The target is a carboxymuconolactone decarboxylase-like domain-containing protein from Pseudomonadota, possibly a single domain of it. The site is almost entirely helical, with hydrophobic side chains set among acidic and basic ones. The binder is a nanobody, numbered sequentially along its chain. All structures and binding effects here are computed, and none has been measured.

Target sequence: MSDNSYWDAGYAHMVRMMGPEFAKAMEVNAGSGGFAADVGKMAVEFAFGAVWSRPGLELKHRSAVVIGALIASRQPDELRNHLRFGLNNGLSVEEIQEIIIQTLPYVGFPAVSSALGVAIEVLRERGLDGGMRSAEESGLL

Starting nanobody: EVQLVESGGGVVQPGGSLRLSCVASRIKVRNYVMAWYRQTPGNQRDWLATIVTNGFTVYADSVKGRFTVSRDNAKNTVYLQMNSLRPEDTALYYCRDSFDGYWGQGTLVTVSS

Predicted structure:
Amino acid sequence: MSDNSYWDAGYAHMVRMMGPEFAKAMEVNAGSGGFAADVGKMAVEFAFGAVWSRPGLELKHRSAVVIGALIASRQPDELRNHLRFGLNNGLSVEEIQEIIIQTLPYVGFPAVSSALGVAIEVLRERGLDGGMRSAEESGLL
Amino acid sequence: EVQLVESGGGVVQPGGSLRLSCVASRIKVRNYVMAWYRQTPGNQRDWLATIVTNGFTVYADSVKGRFTVSRDNAKNTVYLQMNSLRPEDTALYYCRDSFDGYWGQGTLVTVSS
Repeated sequence: MSDNSYWDAGYAHMVRMMGPEFAKAMEVNAGSGGFAADVGKMAVEFAFGAVWSRPGLELKHRSAVVIGALIASRQPDELRNHLRFGLNNGLSVEEIQEIIIQTLPYVGFPAVSSALGVAIEVLRERGLDGGMRSAEESGLL
Repeated sequence: EVQLVESGGGVVQPGGSLRLSCVASRIKVRNYVMAWYRQTPGNQRDWLATIVTNGFTVYADSVKGRFTVSRDNAKNTVYLQMNSLRPEDTALYYCRDSFDGYWGQGTLVTVSS
């Protein structure tokens, strides 16, 4: 029982942040015995169970760090996921905008423009966009 | 806000096939984890299959090898191809997205001789 504590904590985070459908898919994959199974198990146990479960930083601030890292590494698909998770962890629309702006001096305009496009899609899906337009939609980039 | 509309259910003999469709609005299905569930009377909804954003698919043991989940991003639609149907597959079938988890009305599949 105690030797599965990272799994249990990580799975709970995954359900809360990613939804039960994704958590179920990861559970099935982790038990499959295939190549991706161990990586999936490590994602649950190590990333979510060991790192996200640490008490020393609030979940929304952890999301801000991850969002910044994904903007810098140009990972738009995973950025989309972590913007959703950040909203679920308590980031406001204003905070998401400031997080993206904060990366600009360090990652440059192309990365920020891409990140803004992803963010506007996520906000529209939640009805939070307030009529925003990406640079692409506005013809600026 | 998000609306998922299931269709394609019907009556089929054992061993037959059906393809269910799930049309989404307000979300792009390519950007979300999408799943199929089914429910028999008096029971909880059972998970059947998930398609992840990168196209990876996972199935419950009860349907693995018989059911295939797929999507058509241009039509904003997720499909469930059901082959080798059995009487125990009789149920109301639902799709669900990871975004806000709404349930539609479902589509009824009846497998009987």

The starting design surrounds target Glu21 with binder Val33, Ala35, Tyr37 and Arg96. Binder Trp47 and CDR2 cover the neighboring stretch from target Phe22 to Asn29, while CDR1 reaches target Arg80, Arg84, Glu121 and Glu125. This design is the current lead until a mutant surpasses it. All replacements are in the binder.

## Mutant 1: positions 58 and 96

Val58Thr + Arg96Asn is likely a setback for predicted binding. In the current lead, CDR2 Val58 rests against target Ala25 and Val28, and CDR3 Arg96 forms a salt bridge with target Glu21. The mutant cannot be placed reliably. Making a hydrophobic contact polar and removing a charge partner are both plausible costs.

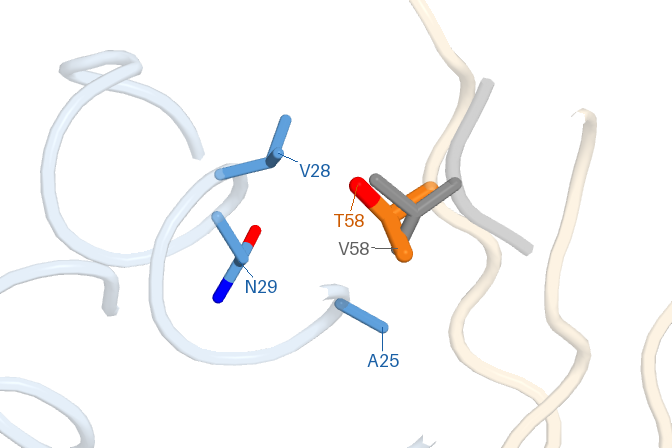
Val58Thr beside target Ala25, Val28 and Asn29, with the old side chain gray, the new one orange and target residues blue. In every panel, a dashed line is a polar contact in that particular model; only those that persist from model to model count as bonds in the text.

## Mutant 2: position 52

Following Val52Arg, predicted affinity decreases relative to the current lead. CDR2 Val52 lies against target Phe22, and with arginine there the binding arrangement becomes uncertain. The long, charged side chain appears hard to accommodate in this version of the nanobody.

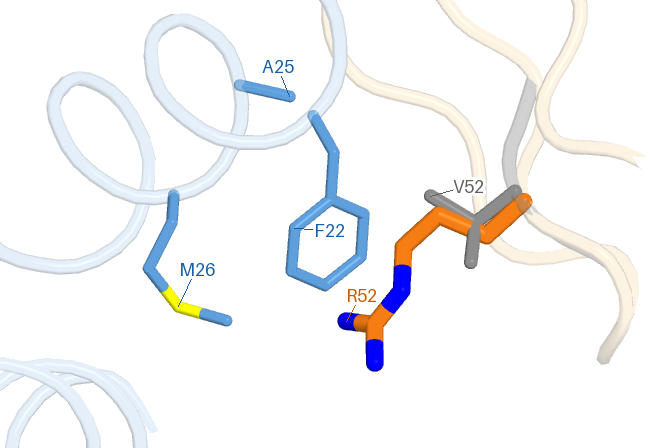
Val52Arg with target Phe22, Ala25 and Met26.

## Mutant 3: positions 32, 50 and 96

Introduce Tyr32His + Thr50Lys + Arg96Asp and what you get is a decline in modelled binding. CDR1 Tyr32 contacts target Arg84 and hydrogen-bonds to Glu125, while CDR2 Thr50 touches target Ala25. No dependable structure emerges for the mutant. Aspartate at 96 would face target Glu21 with a like charge, and lysine at 50 may be too long, though neither is tested alone.

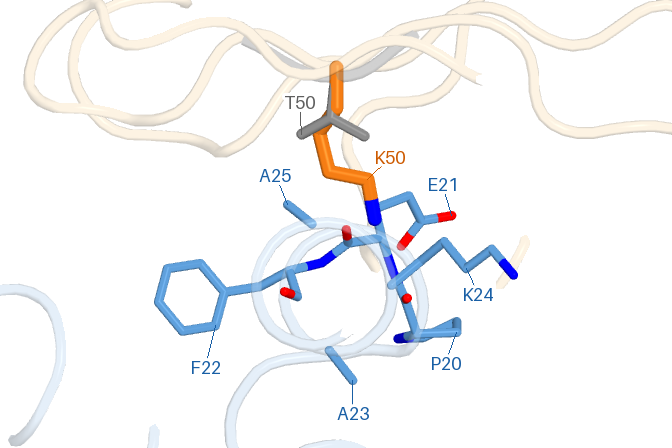
Thr50Lys, overlaid on the earlier design's pose, with target residues Pro20 through Ala25.

## Mutant 4: positions 28, 52 and 58

After Lys28Glu + Val52Asp + Val58Ala, predicted binding is tentatively reduced, and the mutant's position on the target is unresolved. Reversing the charge of CDR1 Lys28 would break its salt bridge with target Glu121. Aspartate brings a carboxylate toward target Phe22, and alanine offers less surface to target Ala25 and Val28. Any of these could contribute.

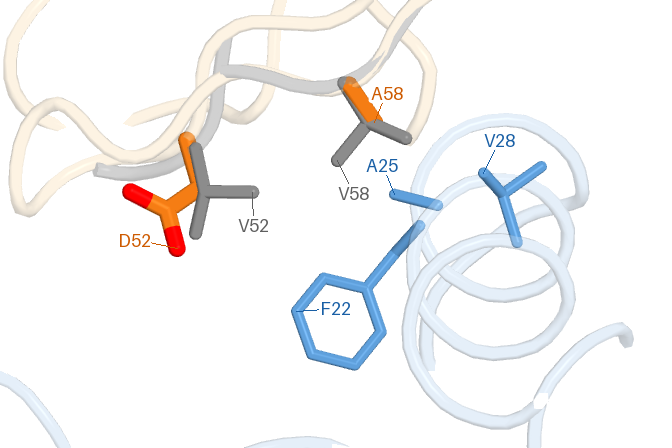
Val52Asp and Val58Ala, overlaid on the earlier design's pose, with target Phe22, Ala25 and Val28.

## Mutant 5: positions 32, 52 and 57

The model suggests that Tyr32His + Val52Arg + Thr57Ile leaves affinity higher than before, and this becomes the current lead. His32 hydrogen-bonds to both target Arg84 and Glu125, where tyrosine bonded only to Glu125; an imidazole can both donate and accept. Arg52 keeps the contact with target Phe22, and CDR2 position 57 has no lasting target contact before or after.

Elsewhere, binder Ile27 meets target Glu125, and binder Thr50 and Ser98 gain hydrogen bonds to the target backbone at Glu21 and Met18, respectively. Since Val52Arg alone fared worse, its effect seems to depend on its companions, and the gain belongs to the combination.

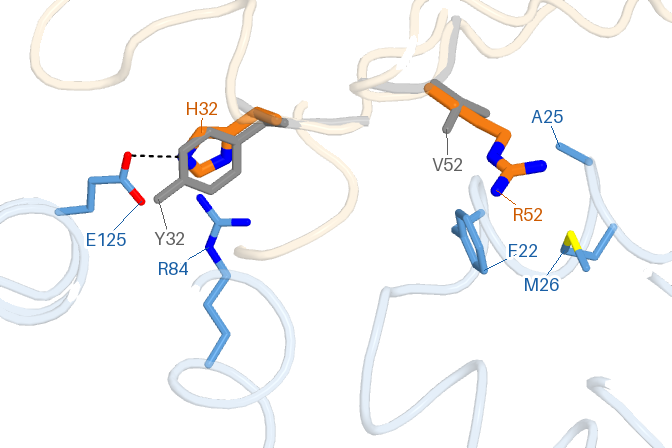
Tyr32His and Val52Arg with target Phe22, Ala25, Met26, Arg84 and Glu125.

## Mutant 6: positions 27 and 99

For Ile27Phe + Phe99Gly, the computed binding result is a large loss relative to the current lead. CDR1 Ile27 touches target Glu125, and CDR3 Phe99 now sits against target Met18 and Arg84. The mutant has no trustworthy placement. Glycine removes the ring and loosens the loop, while phenylalanine at 27 may add unwelcome bulk.

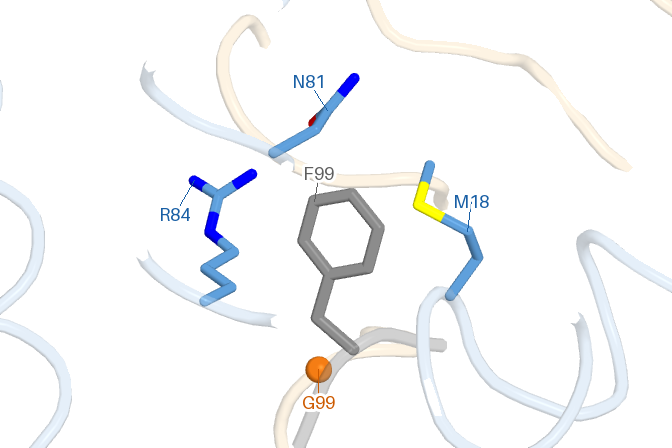
Phe99Gly, overlaid on the earlier design's pose, with target Met18, Asn81 and Arg84.

## Mutant 7: positions 50, 52 and 98

Thr50Tyr + Arg52Gly + Ser98Thr is likely a major setback for predicted binding, with no clear docking arrangement. Binder Thr50 bonds to the backbone of target Glu21, and Arg52 covers target Phe22. CDR3 Ser98 bonds to the target backbone at Met18, Glu21 and Phe22, as well as to the Glu21 side chain. Larger residues at 50 and 98 may crowd this network, while glycine strips away the side chain facing Phe22.

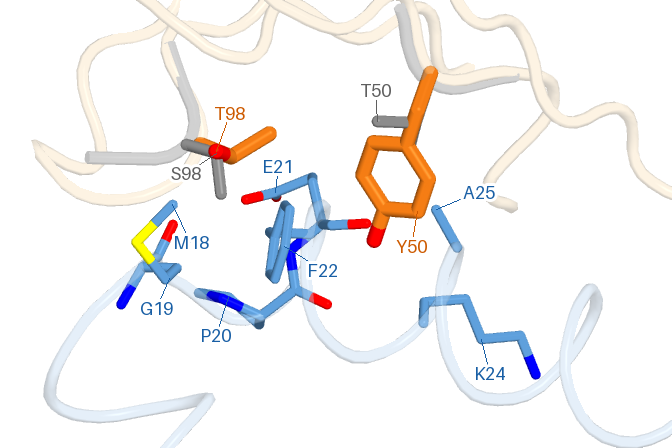
Ser98Thr and Thr50Tyr, overlaid on the earlier design's pose, with target Met18 through Phe22, Lys24 and Ala25.

## Mutant 8: position 27

Following Ile27Val, predicted affinity is roughly maintained. Valine touches target Glu125 as isoleucine does, suggesting that the extra carbon contributes little. The current lead keeps Ile27.

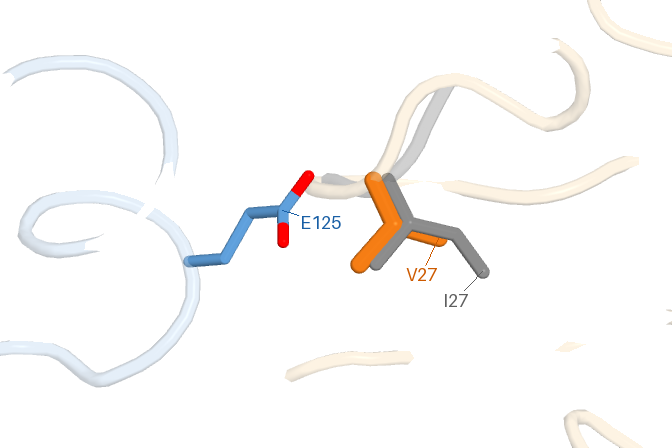
Ile27Val beside target Glu125.

## Mutant 9: position 31

Introduce Asn31His and the modelled binding improves, making this the current lead. Like asparagine, CDR1 His31 lies against target Arg80 and bonds to target Arg84 through its own backbone. It also adds a hydrogen bond to Arg80. A neutral imidazole can accept such a bond from arginine, which may explain the gain.

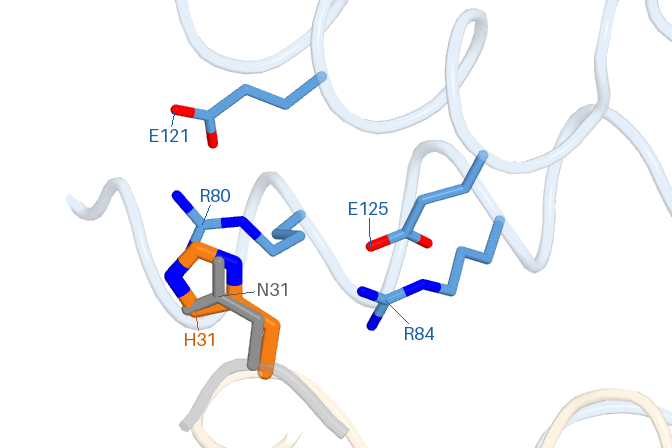
Asn31His with target Arg80, Arg84, Glu121 and Glu125.

## Mutant 10: positions 35 and 96

After Ala35Arg + Arg96Lys, binding is tentatively predicted to be much reduced, and the complex is poorly defined. CDR1 Ala35 and CDR3 Arg96 both contact target Glu21, so more positive charge might look attractive. However, arginine probably overfills the space of an alanine, and lysine may not reproduce the geometry of the original salt bridge.

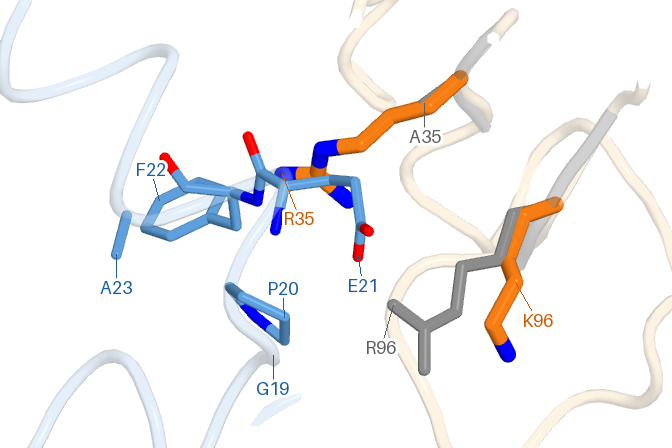
Ala35Arg and Arg96Lys, overlaid on the earlier design's pose, with target residues Gly19 through Ala23.

## Mutant 11: positions 26 and 98

The model suggests that Arg26Gly + Ser98Tyr leaves affinity far lower than before, without settling on a binding mode. CDR1 Arg26 only grazes target Glu125, whereas binder Ser98 lies tight against the target backbone. A tyrosine ring seems unlikely to fit there, although glycine at 26 could also unsettle CDR1.

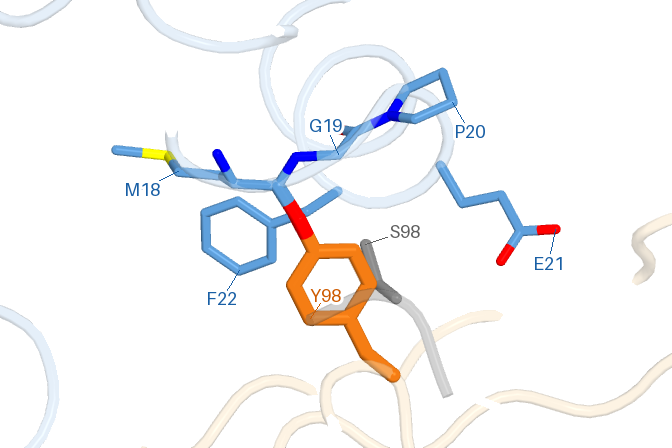
Ser98Tyr with target residues Met18 through Phe22.

## Mutant 12: position 58

For Val58Ile, the computed binding result is a large loss against the current lead. Isoleucine still touches target Ala25 and Val28, just as valine does, so the contacts do not explain the drop. A close fit with little room for another carbon is one possibility.

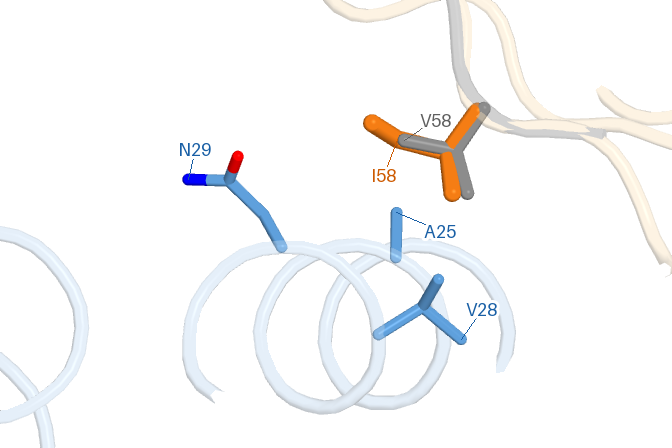
Val58Ile with target Ala25, Val28 and Asn29.

## Mutant 13: positions 31 and 99

His31Tyr + Phe99Tyr is likely a setback for predicted binding. Tyr31 stays against target Arg80 and keeps the backbone bond to Arg84, but loses the hydrogen bond to Arg80. Tyr99 retains target Met18 and Arg84 and adds a hydrogen bond to Asn81, while binder Phe56 gains contact with target Asn29. The lost bond may outweigh these additions, or the hydroxyl at 99 may carry a cost of its own.

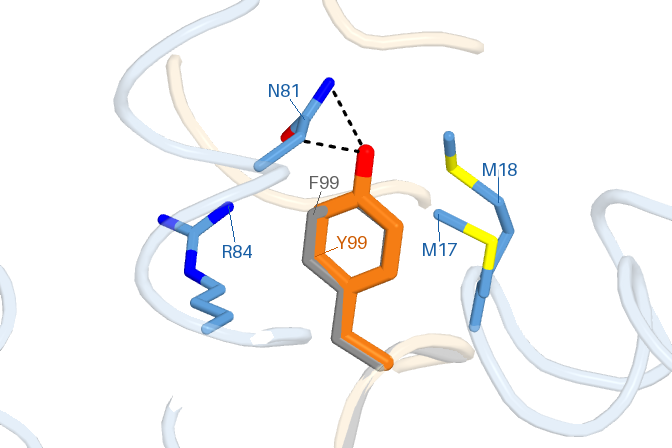
Phe99Tyr with target Met17, Met18, Asn81 and Arg84.

## Mutant 14: positions 31, 52 and 98

Following His31Tyr + Arg52Val + Ser98Thr, predicted affinity decreases sharply, and the mutant cannot be positioned with confidence. The replacements disturb the bond to target Arg80, the contact with target Phe22 and Ala25, and the network around target Glu21. Threonine at 98 again accompanies a large loss, consistent with crowding but not proof of it.

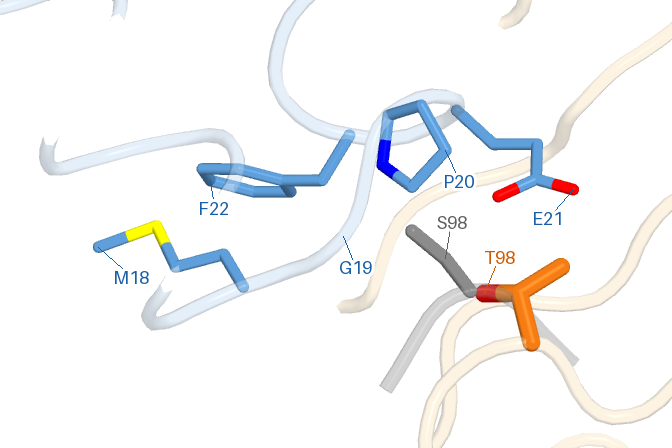
Ser98Thr with target residues Met18 through Phe22.

## Mutant 15: positions 26 and 58

Introduce Arg26Gln + Val58Ile and what you get is a steep decline in modelled binding, with no reliable structure. Glutamine removes a positive charge that only brushes target Glu125. Isoleucine, facing target Ala25 and Val28, is costly enough alone to account for the result, so little is learned about position 26.

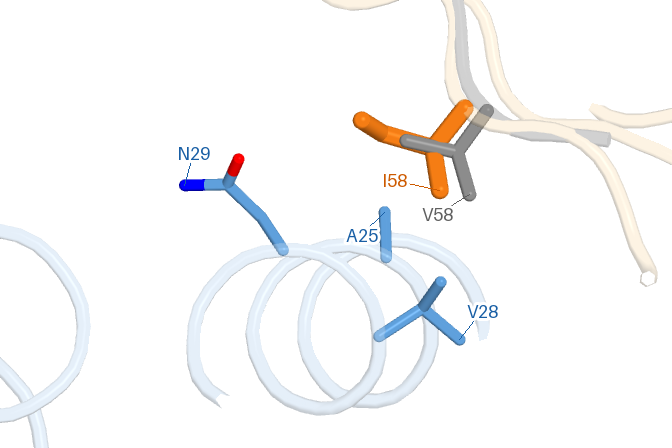
Val58Ile beside target Ala25, Val28 and Asn29.

## Mutant 16: positions 34 and 53

After Met34Leu + Thr53Gln, predicted binding is tentatively improved, and this becomes the current lead. CDR2 Thr53 has no persistent target contact, but the longer glutamine reaches target Asn81 and hydrogen-bonds to it. Binder Ser98 also gains a bond to the backbone of target Gly19. CDR1 position 34 makes no stable target contact with either residue, though leucine could help indirectly, so the two share the credit.

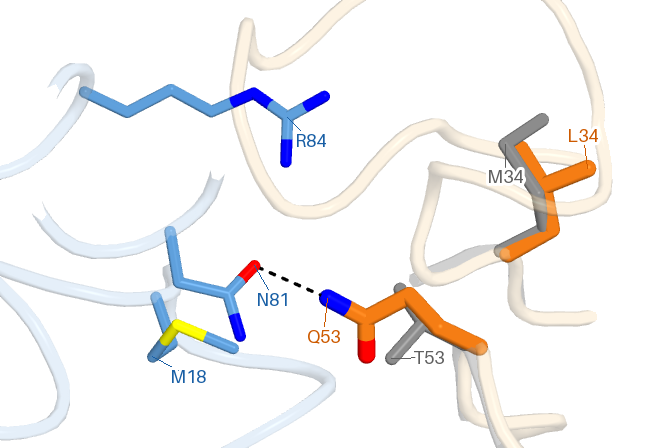
Thr53Gln and Met34Leu with target Met18, Asn81 and Arg84.

## Mutant 17: positions 52 and 59

The model suggests that Arg52His + Tyr59Phe leaves affinity lower than before. His52 still meets target Phe22, but CDR2 position 59 loses its faint contact with target Val28. Binder Thr50 now merely touches target Glu21 instead of bonding to its backbone. That lost bond may matter, though it cannot be traced to either replacement.

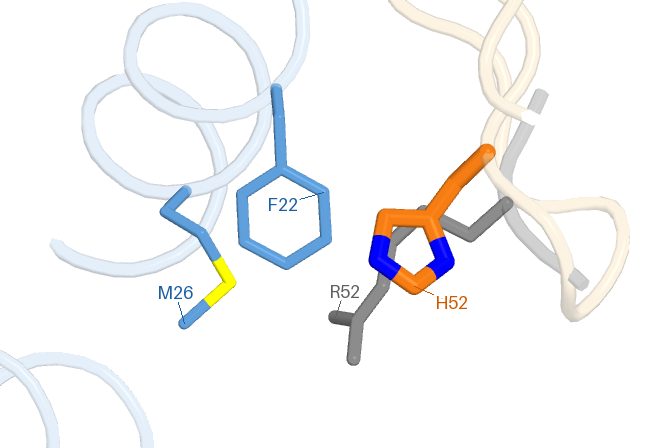
Arg52His with target Phe22 and Met26.

## Mutant 18: positions 56 and 58

For Phe56Arg + Val58Leu, the computed binding result is a loss relative to the current lead. In CDR2, Arg56 hydrogen-bonds to target Asn29 where the phenylalanine ring rested against it. Leu58 keeps target Ala25 and Val28 and also reaches Asn29. The added contacts do not explain the loss, but giving up the ring or enlarging position 58 might.

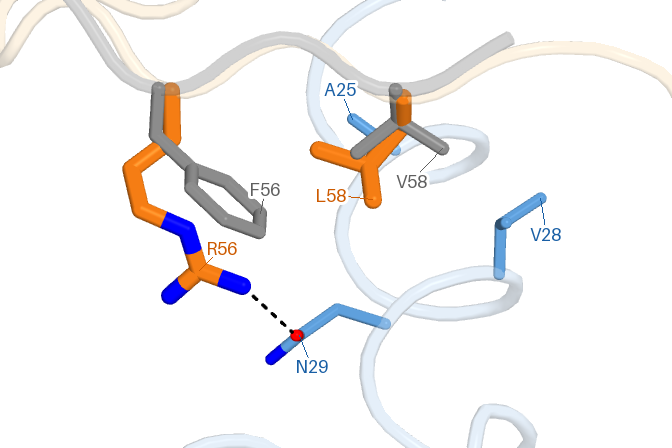
Val58Leu and Phe56Arg with target Ala25, Val28 and Asn29.

## The resulting design

The best design is mutant 16, carrying Asn31His + Tyr32His + Met34Leu + Val52Arg + Thr53Gln + Thr57Ile. It is predicted to bind far better than the starting nanobody, with moderate confidence in the interface.

Final sequence: EVQLVESGGGVVQPGGSLRLSCVASRIKVRHHVLAWYRQTPGNQRDWLATIRQNGFIVYADSVKGRFTVSRDNAKNTVYLQMNSLRPEDTALYYCRDSFDGYWGQGTLVTVSS

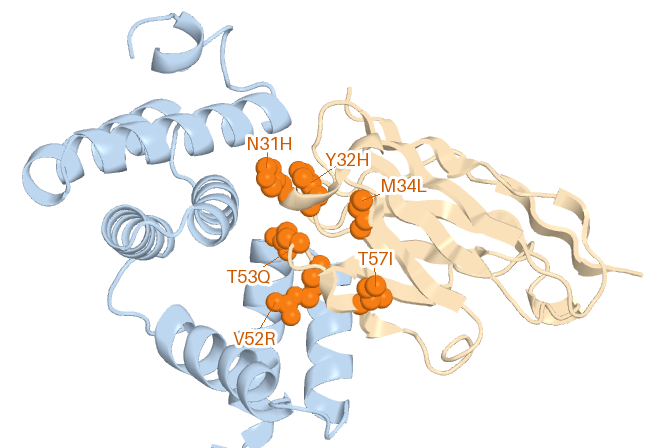
The final complex, with the target pale blue, the binder pale orange and side chains that differ from the start shown as orange spheres.

## What this target wants

The predictions favor a close polar fit around target Glu21. Binder Arg96 supplies the salt bridge, Tyr37 a hydrogen bond and Ala35 a small contacting side chain, while Thr50 and Ser98 bond to the target backbone. Every mutant altering 35, 50, 96 or 98 fares worse, although always with other replacements present.

Toward target Arg80, Arg84 and Glu125, the predictions favor compact hydrogen-bonding rings, with histidine at binder 31 and 32. The His31 bond to Arg80 is absent from the final model, so that explanation remains provisional. Glutamine at 53 suits target Asn81, and either isoleucine or valine serves at 27.

The remaining surface favors mostly hydrophobic cover: binder Phe99 against target Met18 and Arg84, Val33 against Phe22, Trp47 against Lys24 and Val28, Phe56 against Asn29, and Val58 against Ala25 and Val28. Binder Arg52 also meets Phe22, but is favored only alongside the replacements that arrive with it.

The predictions argue against enlarging binder positions 35, 50, 58 or 98, replacing Arg96, removing the ring at 99, or bringing acidic side chains toward target Glu21, Phe22 or Glu121. Extra contacts alone do not ensure better predicted binding, and even the conservative Val58Ile is costly.